Fitting a helical minibinder to diacylglycerol kinase zeta

How do you cover a surface where greasy side chains sit among polar and charged ones? Burying carbon is favorable, but a polar group that loses its water needs another partner. This site on diacylglycerol kinase zeta poses that problem to our 84-residue minibinder.

Here is the target: MHKDGANLLVQDRLGCTLLHHAALVGSKSIVKYITDNAHASILDVTEKSTGETALHKAAALCQRTICCYLVEAGASLMKTDLQGETPKMYAERAQDFELAEYLENRQHHQMIQRDDHETAV

Here is the starting binder: SVRRIIRFIERVLERAEREDDPEIFEALRERAMRLLIRALIEILRDEELSEEEAEEIRERILRLLRRHARIERRFERRYRRRSQ

This is the structural model for those sequences.
């Protein structure tokens, strides 16, 4: 009895998920596959050495398409690594200011949506 | 086993690298992708291997993952030129 979605949540000894590895190598298709098929909890898993999510990894490497996939799948823009840094700050450090602006704008929208979710109709 | 899956991935990637037909290439690329995901799951869940053995196999799988990403990018560039 096999559950492909549950198997996608495996972590290595450093806490890296398949999503971390796919982001590090720049595989758009594998990132897309994982975001389409894995439980959403994979998006914000942090690895032990730096506290980074897959979105931190993608931002550090200026992988704009992968960042878009992760953000559209619901990856947190406010999650901080062990140094207190967000994915936007990683893009800034990498001097990809267009990506940093994208992440900041999506962070703002994410915060607004979180505040509004309590207004049941 | 993970080693058998790795050998199969290598064969699939070799075929994909030589393939000019977009539909056949995409099928081979997707097959390699699924095998890579399976191999990673199996090695990440394996706690019977020594640390040295597991690291060696993990590094092989990561090299194949990078190869897959490279093949995908190369084909995308070629396909876009043909489409224009």
């Amino acid at each position: 009895m096999h559950k492909d979605g549950a198997n996608l949540l495996v972590q290595d000894r450093l806490g890296c998920t398949l999503l971390h590895h796919a982001a590090l190598v720049g595989s758009k298709s594998i990132v897309k596959y994982i975001t389409d098929n894995a439980h959403a909890s994979i998006l914000d898993v942090t690895e032990k050495s730096t506290g980074e999510t897959a979105l931190h990894k993608a931002a550090a490497l200026c992988q704009r398409t992968i960042c878009c996939y992760l953000v559209e799948a619901g990856a947190s823009l406010m999650k901080t690594d062990l140094q207190g840094e967000t994915p936007k700050m990683y893009a800034e450090r990498a001097q990809d200011f267009e990506l940093a602006e994208y992440l900041e704008n999506r962070q703002h929208h994410q915060m607004i949506q979180r505040d509004d979710h309590e207004t049941a109709v | 086993s993970v080693r058998r899956i790795i050998r199969f991935i290598e064969r699939v990637l070799e075929r994909a690298e030589r393939e000019d037909d977009p539909e056949i290439f995409e099928a081979l690329r997707e097959r390699a992708m699924r095998l890579l995901i399976r191999a990673l799951i199996e090695i990440l869940r394996d706690e019977e291997l020594s640390e040295e053995e597991a690291e060696e196999i993990r590094e092989r799988i990561l090299r194949l993952l990078r190869r897959h990403a490279r093949i995908e990018r190369r084909f995308e560039r070629r396909y876009r030129r043909r489409s224009q």

All structures and binding effects are computed, not measured. Mutations are always in the binder, and each mutant faces the baseline, the best design so far.

Is p.Ile37Val + p.Arg45Leu an improvement on the start? No, it is a large predicted step backward. Valine still reaches target Ile30 and Tyr33. Leucine stays against target Val10 but cannot make arginine's hydrogen bond to target Asn7. Either mutation could be responsible.

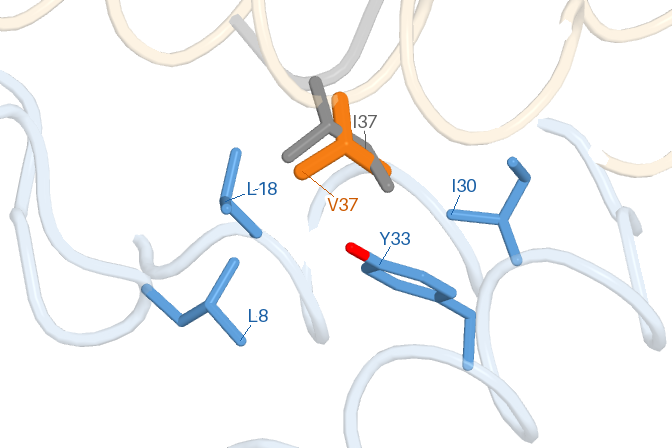
Binder p.Ile37Val, old side chain gray and new orange, is shown with target Leu8, Leu18, Ile30 and Tyr33 in blue. These views use one predicted model apiece and draw its polar contacts as dashes; the text follows the consensus of the predictions, so the two can differ.

How does p.Met33Phe + p.Arg45His alter the interaction? It greatly diminishes predicted binding, leaving no reliable pose. Binder Met33 normally nestles against target Ser29, Ile30 and Tyr33, where a rigid ring may fit poorly, though histidine could share the blame.

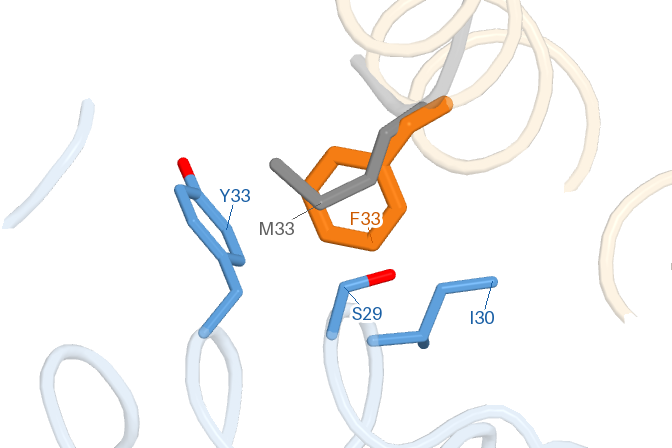
Binder p.Met33Phe is shown with target Ser29, Ile30 and Tyr33.

Does p.Arg4Met + p.Arg45Gln retain, exceed or fall short of baseline binding? It is predicted to exceed it, and becomes the baseline. Binder position 4 makes no lasting contact either way. Glutamine keeps target Val10 but loses the Asn7 hydrogen bond, so that bond seems dispensable. Binder Glu72 settles against target Ser29, yet the contacts hardly explain the gain.

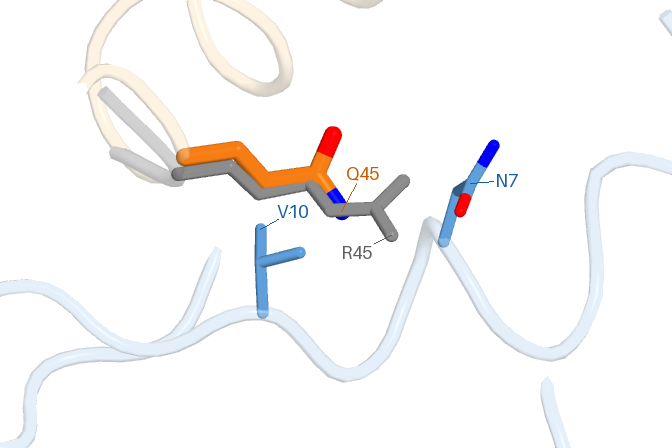
Binder p.Arg45Gln is shown with target Asn7 and Val10.

Would p.Ala27Gly + p.Arg34Leu give us a better binder? No, a worse one is predicted. Leucine rests on target Tyr33, which arginine only grazes in this baseline. Binder position 27 lies outside the interface, but glycine may loosen the second helix.

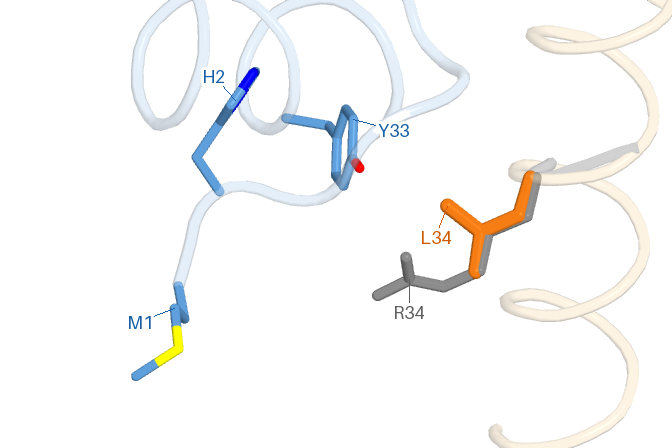
Binder p.Arg34Leu is shown with target Met1, His2 and Tyr33.

Is p.Arg34Val + p.Glu72Asn positive, negative or null for affinity? Strongly negative, by prediction, with no trustworthy pose. Asparagine may be too short to preserve binder Glu72's hydrogen bond to target Ser29, and valine is a mediocre helix former.

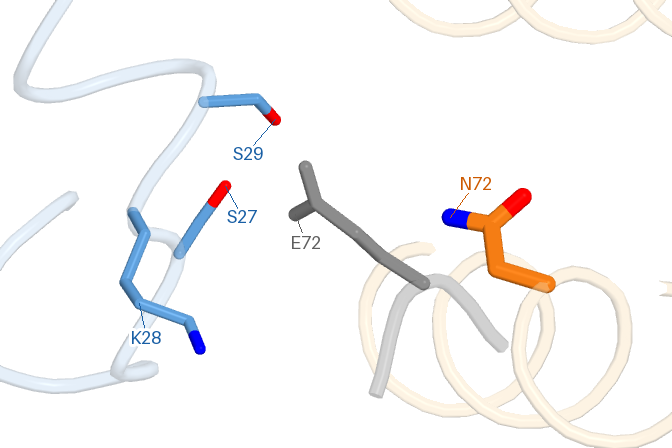
Binder p.Glu72Asn is shown with target Ser27, Lys28 and Ser29.

Does p.Arg29Thr + p.Arg38Val improve on the baseline? No, computed binding drops sharply. Threonine loses the hydrogen bond from binder Arg29 to target Ser29. Binder position 38 has no stable contact before or after, although two new beta-branched residues could destabilize the second helix.

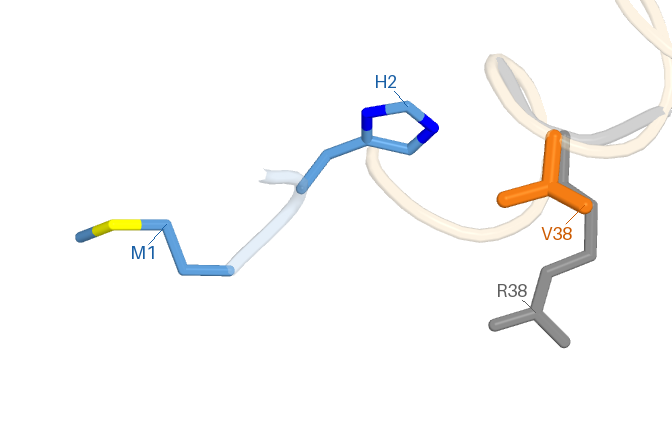
Binder p.Arg38Val is shown with target Met1 and His2.

What does p.Leu40Lys + p.Ala69Gly do to the interaction? The modelled interaction is much diminished, and its geometry uncertain. Binder Leu40 lies on target Leu18, a greasy neighbor for a new charge. Glycine also removes the methyl group that binder Ala69 sets against target Ser27.

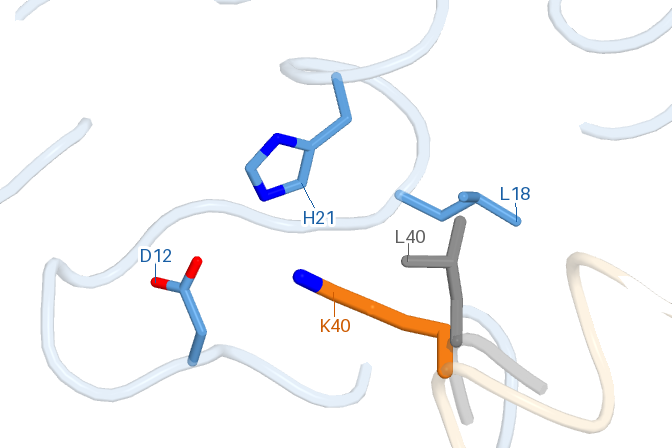
Binder p.Leu40Lys is shown with target Asp12, Leu18 and His21.

Does p.Glu72Val + p.Glu76Arg match, beat or trail the baseline? It trails far behind in predicted binding, without a dependable pose. Valine's side chain cannot hydrogen-bond to target Ser29, and arginine would replace the salt bridge to target Lys28 with repulsion.

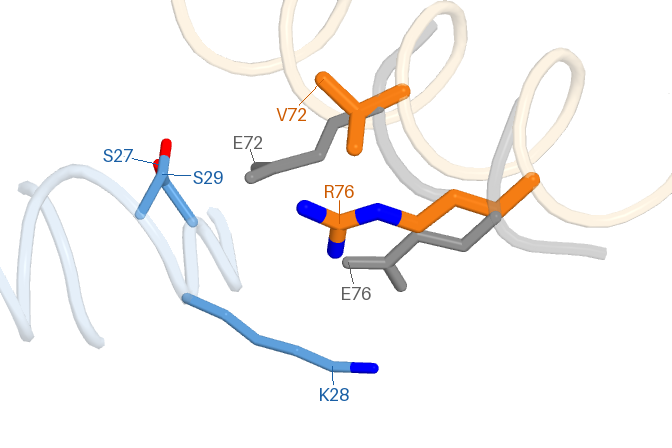
Binder p.Glu72Val + p.Glu76Arg is overlaid on the earlier pose, with target Ser27, Lys28 and Ser29.

Would ordering p.Leu44Phe + p.Arg66Ile get us a better binder? Yes, a better one is predicted, and both mutations carry forward. Leucine touches target Val10 and Asp12, while phenylalanine also reaches target Gln11, Leu18 and His21. Isoleucine keeps arginine's contact with target Val25 without bringing a charge. Both plausibly improve nonpolar packing.

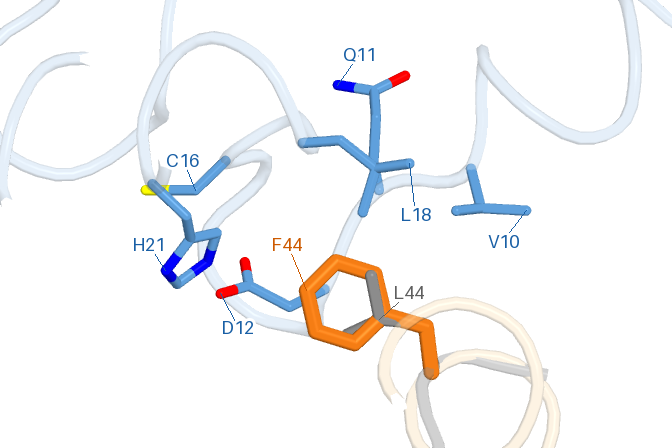
Binder p.Leu44Phe is shown with target Val10, Gln11, Asp12, Leu18 and His21.

How should we rate p.Arg34Glu + p.Phe44Val for affinity? The prediction is strongly negative, and no clear pose emerges. Valine probably cannot span the ring's patch from target Val10 to His21. Glutamate also replaces an arginine that, in this baseline, hydrogen-bonds to target Tyr33.

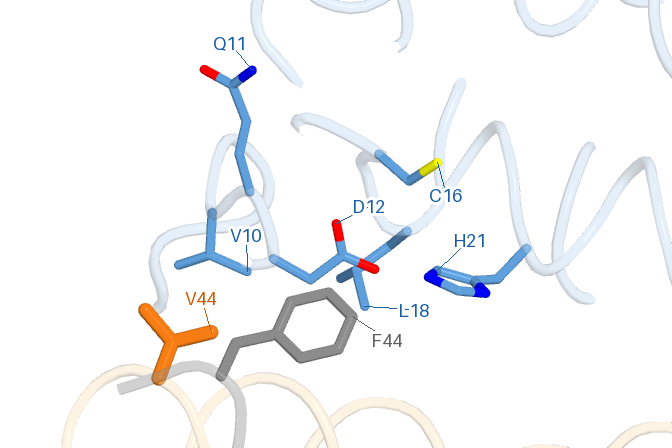
Binder p.Phe44Val is shown with target Val10, Gln11, Asp12, Leu18 and His21.

Is p.Ile37Phe + p.Ile41Tyr an improvement? No, it is a major predicted setback, with the binder's placement unresolved. In the baseline, Ile37 meets target Ile30 and Tyr33, while Ile41 meets target Asn7, Val10 and Leu18. Two rings a helical turn apart may overcrowd this face.

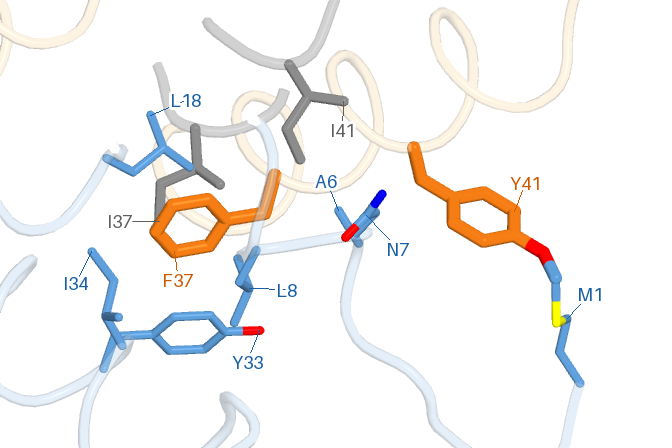
Binder p.Ile37Phe + p.Ile41Tyr is shown with target Asn7, Leu8, Leu18 and Tyr33.

How does p.Gln45Glu + p.Glu72Gln change the interaction? Computed binding is far weaker, with no convincing pose. Binder Glu72 hydrogen-bonds to both the side chain and backbone of target Ser29, a job that may need a carboxylate. However, the new charge beside target Val10 could also hurt.

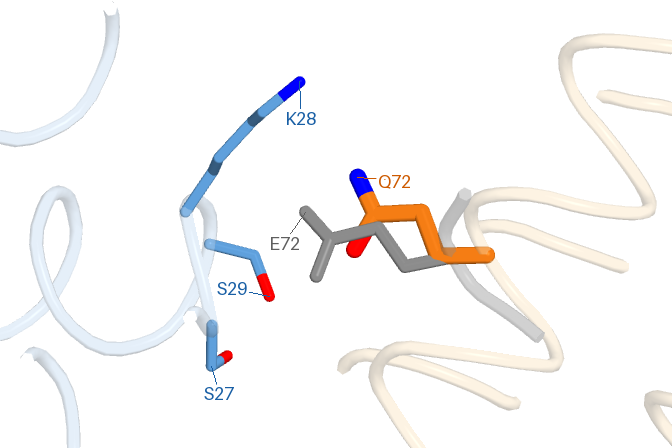
Binder p.Glu72Gln is overlaid on the earlier pose, with target Ser27, Lys28 and Ser29.

Does p.Ile41Met + p.Leu62Val retain, exceed or fall short of baseline binding? It is predicted to fall far short. Methionine keeps target Asn7 and Leu18 but loses Val10, while valine, like leucine, only brushes target Val25. Binder His68 also leaves target Ile30. These modest shifts do not readily explain so large a loss.

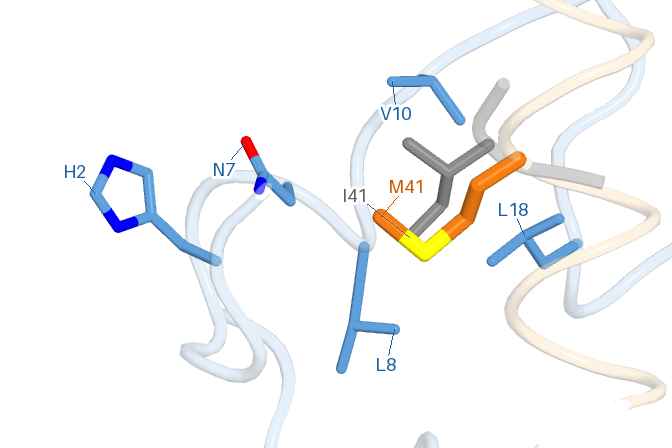
Binder p.Ile41Met is shown with target Asn7, Leu8, Val10 and Leu18.

Would p.Arg34Leu + p.Leu40Trp make a better binder? Yes, by prediction, and it becomes the baseline. Tryptophan keeps target Leu18 and adds His21, which binder Leu62 and Leu65 now also touch. Binder Ile41 exchanges target Val10 and Leu18 for Leu8, and binder Leu34 trades a hydrogen bond for packing on target Tyr33. That same leucine loses when paired with p.Ala27Gly, which hints that the ring helps here without isolating its effect.

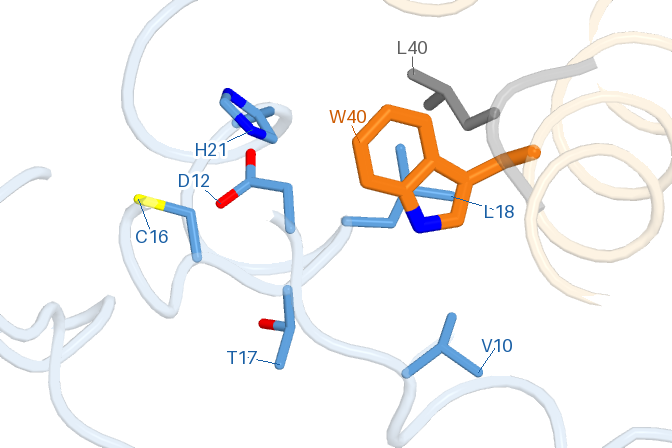
Binder p.Leu40Trp is shown with target Val10, Asp12, Leu18 and His21.

Is p.Ile41Asn + p.Leu62Asn positive, negative or null? Negative for expected affinity. Binder Ile41 lies against target Asp4, Asn7 and Leu8, and binder Leu62 against target His21. Both asparagines merely skim the surface, suggesting lost packing with no hydrogen bonds to repay it.

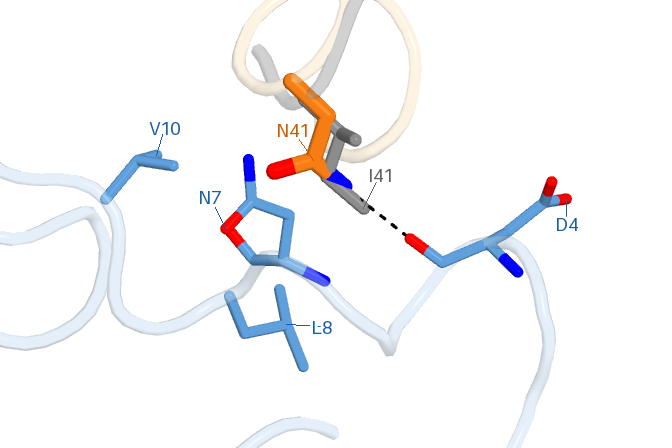
Binder p.Ile41Asn is shown with target Asp4, Asn7, Leu8 and Val10.

Is p.Trp40Asn + p.Glu55Tyr a step forward? No, it is a long step back in predicted binding. Asparagine holds target Leu18 but loses His21, and tyrosine gives up binder Glu55's salt bridge to target Arg13. Both losses may matter.

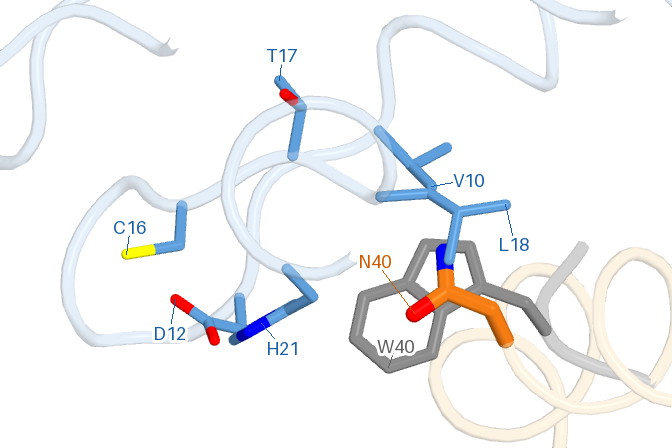
Binder p.Trp40Asn is shown with target Val10, Asp12, Leu18 and His21.

How does p.Glu55Asp + p.Arg58Phe affect the interaction? It leaves predicted binding about the same, so the baseline stays. Aspartate preserves the salt bridge to target Arg13, while phenylalanine removes a nearby positive charge and leans on target Asp12. Binder Leu65, however, loses target His21, Val25 and Ile30, perhaps cancelling any benefit.

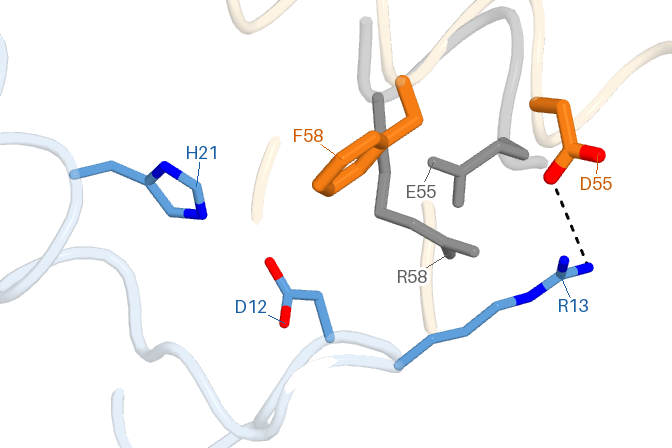
Binder p.Glu55Asp + p.Arg58Phe is shown with target Asp12, Arg13 and His21.

The best design, predicted to bind far better than the start, carries p.Arg4Met + p.Arg34Leu + p.Leu40Trp + p.Leu44Phe + p.Arg45Gln + p.Arg66Ile.

Its sequence is: SVRMIIRFIERVLERAEREDDPEIFEALRERAMLLLIRAWIEIFQDEELSEEEAEEIRERILRLLIRHARIERRFERRYRRRSQ

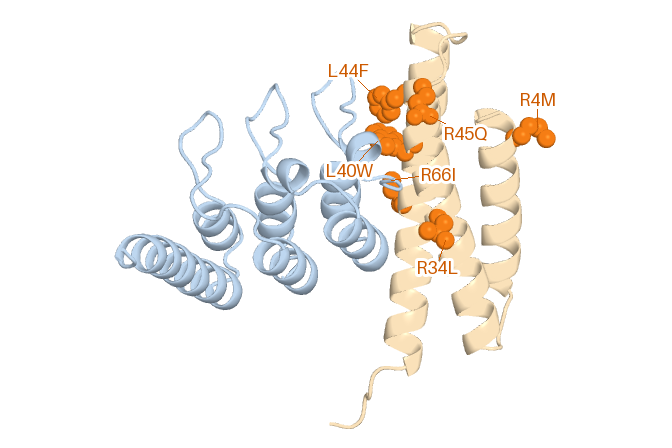
The final complex shows the target in pale blue and the binder in pale orange, with side chains changed from the start as orange spheres.

So what does this target want? Because the mutations come in pairs, each preference is an inference. On the binder's second helix, the predictions favor aromatics at 40 and 44, covering the target's Val10, Leu18 and His21 region. They favor keeping Met33, Ile37 and Ile41 alongside, and aliphatic residues at 62, 65 and 66 on the third helix, facing target His21, Val25 and Ile30.

Around that core they favor matched polar partners: binder Arg29 and Glu72 for target Ser29, binder Glu76 for target Lys28, and an acid at 55 for target Arg13. They discourage replacing binder Glu72, shrinking the rings at 40 and 44, crowding 37 and 41 with aromatics, and putting glycine into the helices.